Target, proteasome assembly chaperone 3 from Agaricomycetes: MLEDVATDVVVQQFADRILVLVTQLGKVGSLIQASIPPTSVLPSVPPPNPNEPEIRPLPPPPPAIQLTPLFGTAPSEHMQTMHSLYVSQIATIVWVTKAQGIAEGTPRRNVVVGIALKRKPEGLSDSGRPYEKAVFCGVMDMLREILES

Starting design, a minibinder of 68 residues: SLEAEREEEVAAASDAQVQRAFSEILRKALEWARRRGRNPNRVRVEDGKSFSRVAAEELREVIAEEAQ

Predicted structure:
């Protein structure tokens, strides 16, 4: 449950790709592949801010990430932007987490992300940014919990 | 290459067929987690097969069902 919406996160690791499905609708939704040149340097996870020690910082997505839509379209430009942010952040977390246990020189697997999000509930304030941020951060927490277990 | 052919097969399929194939991948992953007593909304699956092979297999099953 994220913001009272049932949310599933699935990580399925294939030999050549990592599939991440994020769904609030019981289906796959849009499917987008994230790739990065093998020479690109991955970011480190920033240390927690001493003034906000409870917040787990996210590794910033590298600007070299390439997003390739595979199928589906977002219902709006806003949702397309949200999907792009999700895919970039998810792929970065996957690559950073995997790099900690993988020998140097191993090729990075492309990350294929399925995103199916409910529209924000009607009746919320017009400033739906807190809702969307809470869901985004919650998904990233779920993902890190899966990858760290 | 075989991987390139599998990727082209997925790309040529209709959006509805691709959606069904990947929905089946999702369903199997969730069912697998439930059988192991894991949290059903935080699922991790290890699969040694190629992504394109699994996607093409699921797509062929969807196409075969529609042909019945």
């Amino acid at each position: 449950m994220l913001e009272d919406v049932a949310t599933d996160v699935v990580v399925q690791q294939f030999a050549d790709r990592i599939l991440v499905l994020v769904t609030q609708l019981g289906k796959v939704g849009s499917l987008i592949q994230a790739s990065i040149p093998p020479t690109s340097v991955l970011p480190s996870v920033p240390p927690p801010n001493p003034n906000e020690p409870e917040i787990r910082p996210l590794p910033p997505p590298p600007p070299a990430i390439q997003l390739t839509p595979l199928f589906g379209t977002a219902p709006s430009e806003h949702m397309q932007t949200m999907h792009s942010l999700y895919v970039s952040q998810i792929a970065t977390i996957v690559w950073v987490t995997k790099a900690q246990g993988i020998a140097e020189g191993t090729p990075r697997r492309n990350v294929v992300v399925g995103i199916a999000l409910k529209r924000k509930p009607e009746g919320l304030s017009d400033s739906g940014r807190p809702y969307e941020k809470a869901v985004f951060c919650g998904v990233m927490d779920m993902l890190r919990e899966i990858l760290e277990s | 290459s075989l991987e390139a052919e599998r990727e082209e097969e997925v790309a040529a399929a209709s959006d509805a067929q691709v959606q069904r194939a990947f929905s089946e991948i999702l369903r199997k992953a969730l069912e697998w987690a439930r059988r192991r007593g894991r949290n059903p909304n935080r699922v991790r699956v290890e699969d040694g097969k190629s992504f394109s092979r699994v996607a093409a297999e699921e797509l062929r099953e969807v196409i075969a069902e529609e042909a019945q």

The site centred on a target strand running from Asp8 to Gln13. In the starting model, the binder paired with it through backbone hydrogen bonds from Asn41, Val43, Val45 and Asp47. The binder's second helix laid Val18, Phe22, Leu26 and Leu30 across a mostly hydrophobic target surface that included Val10, Leu21, Val28, Leu31 and Phe71. From the third helix, Phe51 and Val54 met the target loop around Phe14, while Glu7 in the first helix formed a salt bridge with target Arg17.

Nothing was measured in a lab: the structures were computed, and each effect was judged from the predicted interface. Each candidate was made from the best design so far, the incumbent, and compared with it.

The S50F candidate's affinity for the target was estimated to be lower than that of the starting design. Binder Ser50 sat in the loop before the third helix, only grazing target Phe14 and Asp16. With phenylalanine there, the binder could no longer be placed reliably on the target. Such faint contacts explain little, though a bulky ring may have been a poor fit for a turn that had held a small polar residue. Serine stayed.

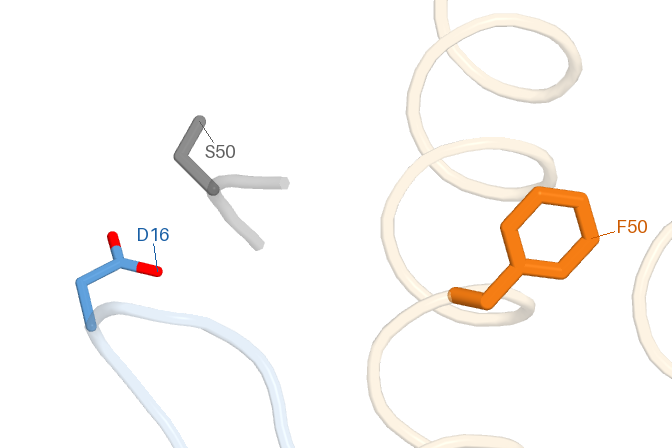
S50F beside target Asp16, with the old side chain in gray, the new one in orange and the target in blue. In every panel, a dashed line is a polar contact in that particular model; only those that persist from model to model count as bonds in the text.

With F51V, predicted binding was poorer. Binder Phe51 had rested against target Phe14, Arg17, Leu19 and Val112, with a hydrogen bond from its backbone to Asp16. The valine candidate gave no dependable bound structure and was dropped. Valine is also hydrophobic, but it probably lacked the reach to span those residues, and its branched shape is less suited to a helix.

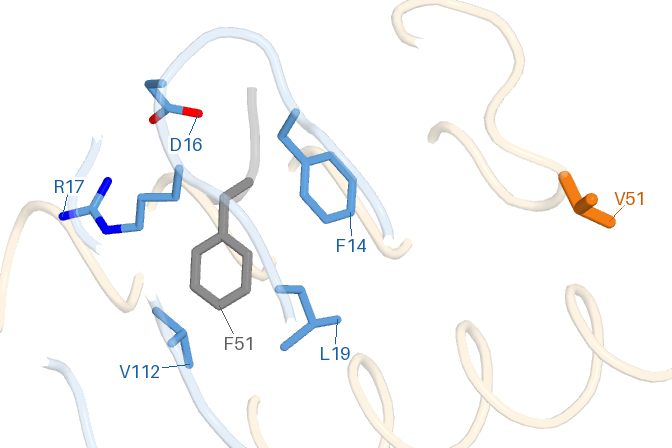
F51V among target Phe14, Asp16, Arg17, Leu19 and Val112.

For E7S, the computed affinity held steady. Serine gave up the salt bridge from binder Glu7 to target Arg17 and found no lasting contact of its own. A close approach between two negative charges, binder Glu3 and target Asp16, disappeared too. The two changes may have offset each other, or the bridge may have been worth little. The incumbent was unchanged.

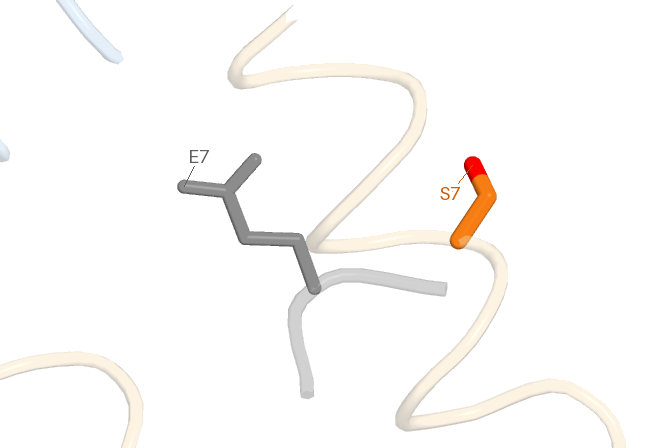
E7S, with no target residue near enough to be drawn.

The V43P candidate was estimated to bind more weakly than the incumbent. Binder Val43 lay within the paired strand, making backbone hydrogen bonds with target Val9 and Val11 while its side chain touched Val10. With proline, the binding arrangement became uncertain. Proline has no backbone NH to donate and restricts the shape of the chain, so it plausibly disrupted the pairing. The edit was discarded.

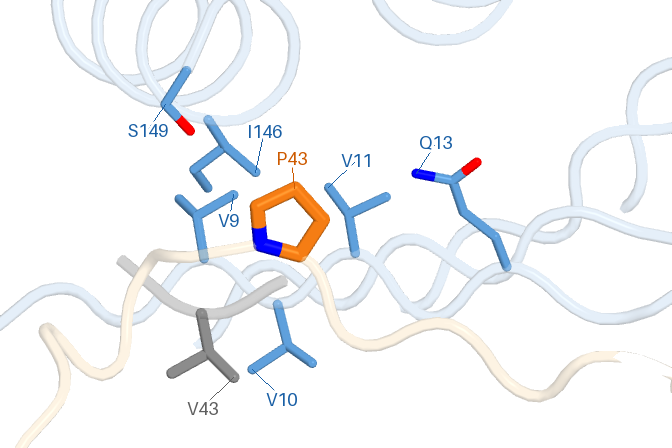
V43P with target Val9, Val10, Val11, Gln13, Ile146 and Ser149.

When K49Y was made, binding was expected to be poorer. Binder Lys49, in the loop after the strand, had shared a backbone hydrogen bond with target Ala15, whereas the tyrosine candidate had no trustworthy placement. Tyrosine could in principle make the same bond, so that contact does not explain the loss. Lysine was retained.

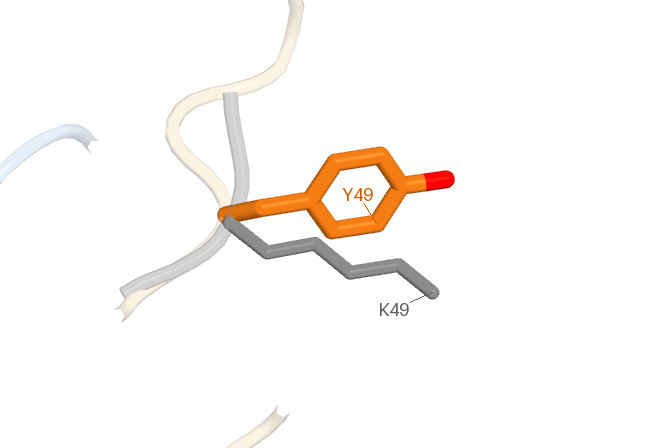
K49Y, with no target residue within drawing distance.

For L30K, the predicted affinity improved greatly, and this candidate became the incumbent. Leu30, on the binder's second helix, had leaned on target Val10. Lysine instead lay against target Asp8 and formed a salt bridge with it. Binder Leu26 picked up contact with Val10, and binder Ser23 met target Lys27. Meanwhile, binder Gln19 lost its hydrogen bond to the backbone of target Gly29, and binder Phe51 lost touch with target Leu19.

A likely reading is that position 30 sat where the hydrophobic surface gave way to an acidic rim. Lysine suits such a border, with a hydrocarbon stem for packing and a positive tip for the acid, and Leu26 kept Val10 covered. Subsequent candidates carried Lys30.

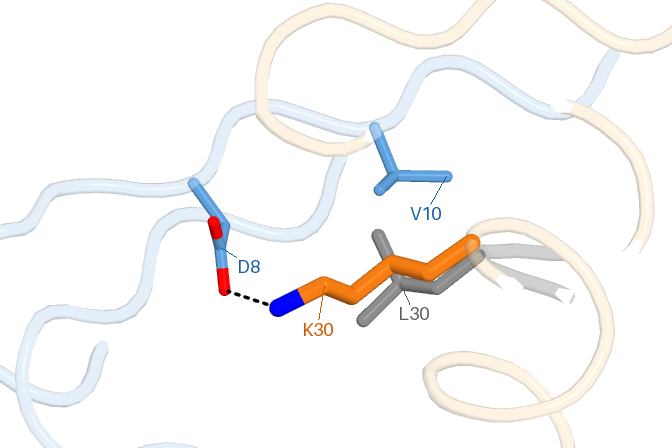
L30K next to target Asp8 and Val10.

The V43R candidate's affinity was estimated to be far below that of the new incumbent. Valine's backbone bonds to target Val9 and Val11 and its packing against Val10 gave way to a complex that could not be modelled with confidence. Arginine, unlike proline, keeps its backbone NH, which suggests that the side chain mattered too. Both results fit a need for a compact, hydrophobic, strand-favoring residue, and valine stayed.

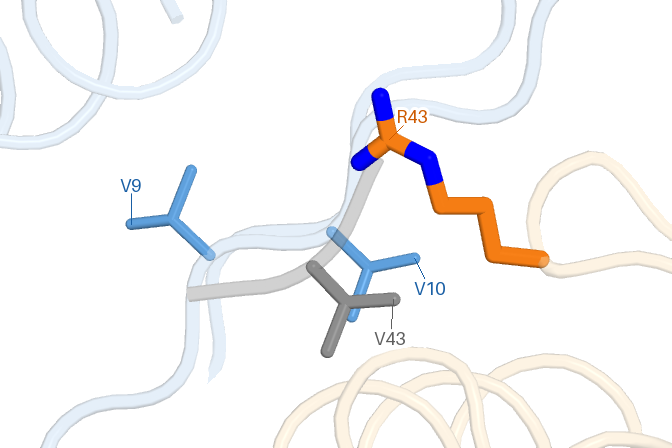
V43R alongside target Val9 and Val10.

With K49E, binding was predicted to be comparable, and the edit was not taken up. Glutamate preserved the binder's backbone hydrogen bond to target Ala15 despite reversing the charge. A positive charge therefore seemed unnecessary here. Why tyrosine had fared worse remained unclear, particularly as it was tried before Lys30 was present.

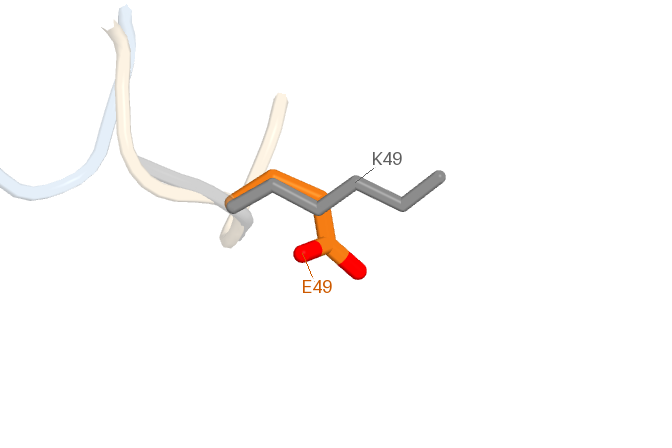
K49E, with no target residue close enough to appear.

For D47E, the modelled affinity stayed about level. At the end of the binder's strand, Asp47 had made a hydrogen bond to target Gln12, paired its backbone with Gln13 and touched Phe14. The longer glutamate kept the latter two interactions but lost the bond to Gln12, and binder Ser23 slipped away from target Lys27. Neither loss appeared costly, and the incumbent stood.

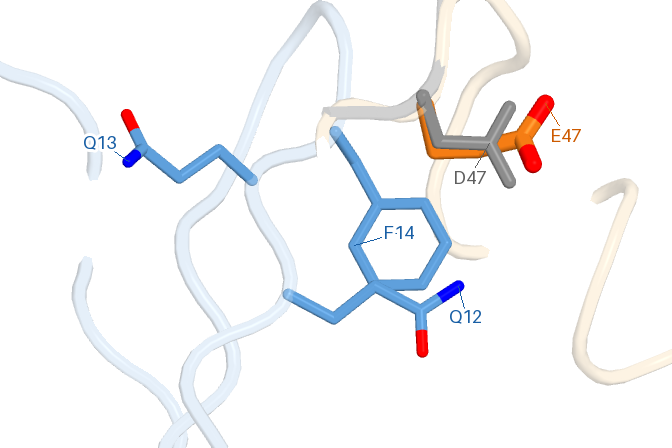
D47E with target Gln12, Gln13 and Phe14.

The D47T candidate's estimated affinity was close to the incumbent's. Threonine also kept the backbone bond to target Gln13 and the contact with Phe14 while giving up the bond to Gln12. Elsewhere, binder Phe51 regained target Leu19. Together, the two replacements suggested that strand pairing and packing counted for more at position 47 than charge did. Aspartate remained.

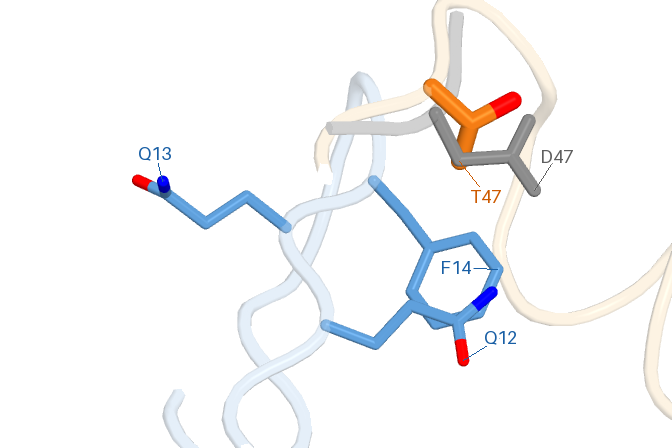
D47T with target Gln12, Gln13 and Phe14.

When E46T was made, binding was expected to be much the same. Glu46, in the binder's strand, had both packed against target Gln13 and hydrogen-bonded to it. The shorter threonine kept only the hydrogen bond, and neighbouring Asp47 lost its bond to target Gln12. A small polar residue that favors strands apparently sufficed, but it was not carried forward.

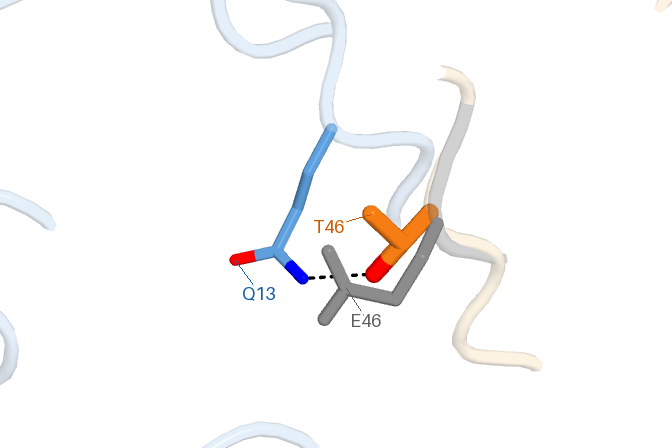
E46T beside target Gln13.

For I25L, the predicted affinity hardly moved. Ile25, on the binder's second helix, only brushed target Gln12 and Leu19, and leucine did likewise. The bond from binder Asp47 to Gln12 was again lost. Exchanging similar hydrophobic residues at so marginal a contact probably offered the target nothing new, and isoleucine was kept.

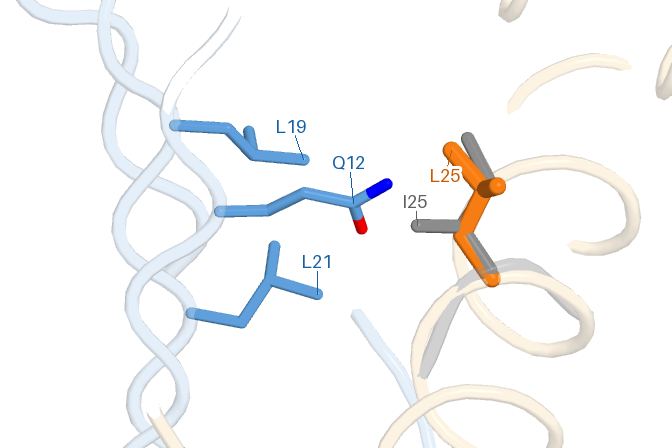
I25L near target Gln12, Leu19 and Leu21.

The E7V candidate was estimated to bind about as well as the incumbent, which stayed in place. Valine removed the first helix's salt bridge to target Arg17 and made no persistent contact, while binder Phe51 recovered its packing with target Leu19. As with serine, the design seemed able to spare the bridge in this setting.

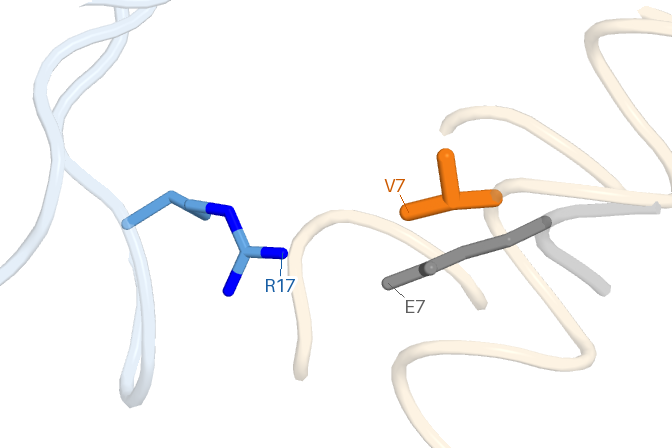
E7V and target Arg17.

With N41S, predicted binding was comparable. Binder Asn41, in the loop leading into the strand, had a hydrogen bond to target Asp8 and a backbone bond with Val9. Serine kept both and added some packing against Asp8. Either small polar side chain appeared able to do the job, so the incumbent retained asparagine.

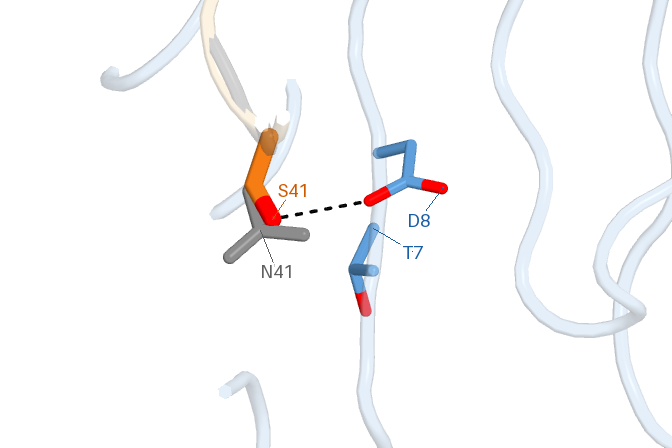
N41S beside target Thr7 and Asp8.

For V54Y, the computed affinity declined sharply. Val54, on the binder's third helix, had sat against target Phe14, and tyrosine still did, but contacts changed well beyond it. Binder Phe22 lost target Leu19, and binder Ser23 lost both its packing with Lys27 and its hydrogen bond to the Val28 backbone. In exchange, binder Asp15 reached target Phe71, binder Gln19 bonded to the Gly29 backbone, and binder Phe51 touched Leu19.

The larger ring may have shifted the binder enough to unseat part of its second helix. The new contacts evidently did not compensate, and the edit was rejected.

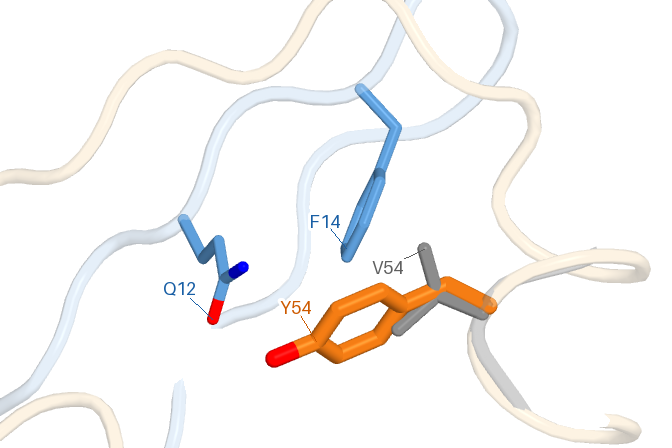
V54Y with target Gln12 and Phe14.

The F51R candidate's affinity was estimated to be much lower than the incumbent's. Binder Phe51 had nestled among target Phe14, Arg17 and Val112, its backbone bonded to Asp16, but no convincing complex emerged with arginine. The edit would put a positive charge into a largely hydrophobic patch beside Arg17. Since valine had also lost ground, the position seemed to need both bulk and nonpolar character. Phenylalanine stayed.

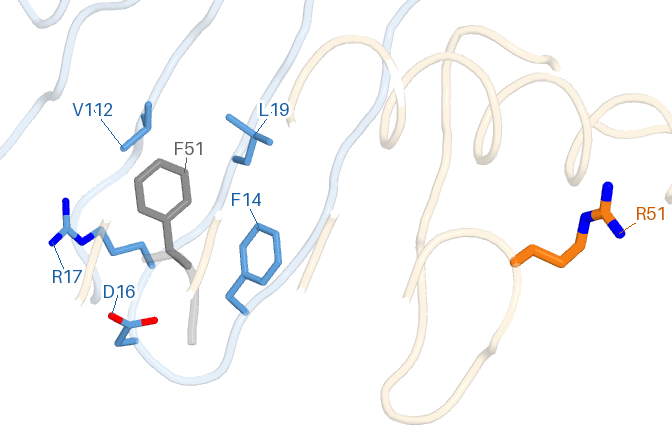
F51R among target Phe14, Asp16, Arg17, Leu19 and Val112.

When E8A was made, binding was predicted to be better, and this candidate became the incumbent. Neither Glu8 nor its replacement, in the binder's first helix, made a consistent contact with the target, so the contacts do not explain the gain. Alanine favors helices and would ease repulsion in this glutamate-rich stretch, which makes a steadier helix one possibility.

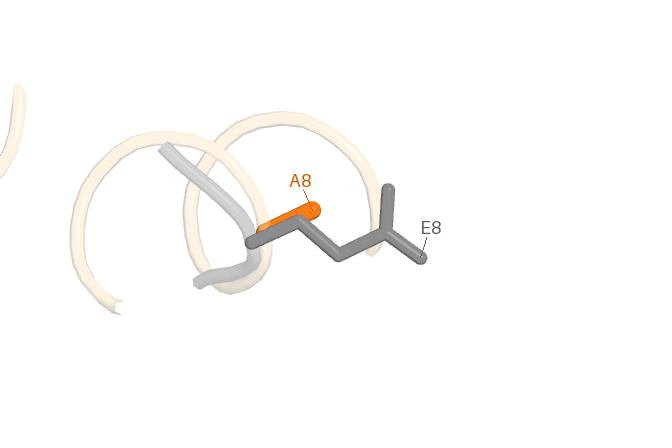
E8A, with no target residue near enough to be shown.

For E7T, made with Lys30 and Ala8 in place, the predicted affinity declined, and glutamate was kept. Threonine lost the salt bridge to target Arg17 and put no stable contact in its place. Serine and valine had lost the same bridge without an evident penalty, so that alone is an insufficient explanation. The bridge may have mattered more beside Ala8, or threonine may have suited the helix poorly, but these candidates did not separate residue from background.

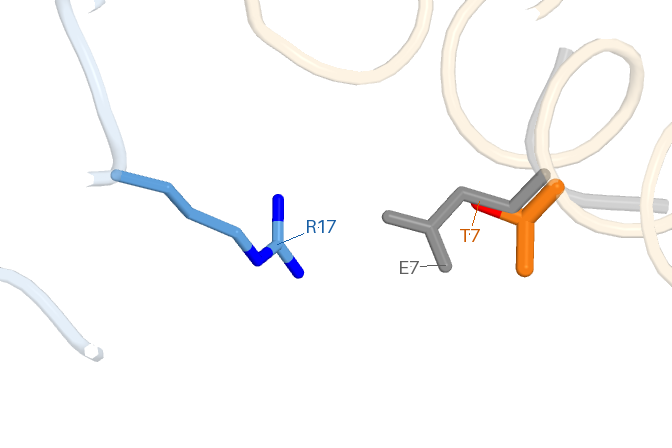
E7T and target Arg17.

The best design overall carried L30K and E8A and was predicted to bind far better than the start, with a confidently modelled interface: SLEAEREAEVAAASDAQVQRAFSEILRKAKEWARRRGRNPNRVRVEDGKSFSRVAAEELREVIAEEAQ

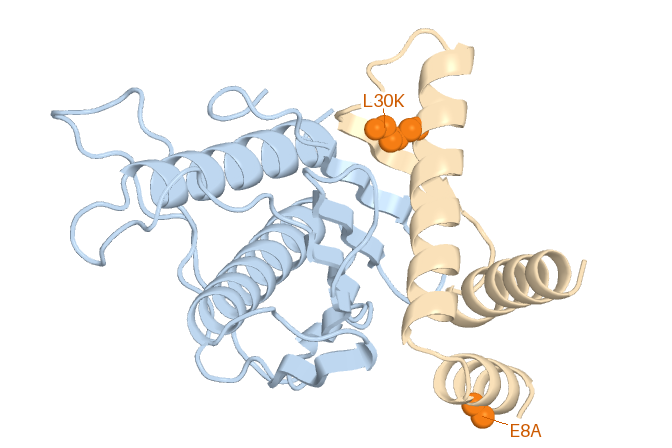
The whole final complex, with the target in pale blue, the binder in pale orange and the side chains changed by E8A and L30K as orange spheres.

Against this target, the predictions favored a binder whose backbone paired with target Val9, Val11 and Gln13, with a compact valine at binder position 43. Near target Phe14, they favored a large aromatic residue at 51 and a small hydrophobic one at 54. Binder Phe22 and Leu26 covered the neighbouring hydrophobic surface, and Arg42 and Arg44 reached the target helix around Ile146, although none of these was varied. The clearest gain came from lysine at binder position 30, facing target Asp8, with a further benefit from alanine at binder position 8. In that combination, Glu7 was best left opposite target Arg17.

Binder positions 41, 46 and 47 accepted the polar replacements tried, position 25 accepted leucine and position 49 accepted glutamate, all without predicted gain. The predictions argued against proline or arginine at 43, a smaller or positively charged side chain at 51, and the aromatic replacements tried at 49, 50 and 54.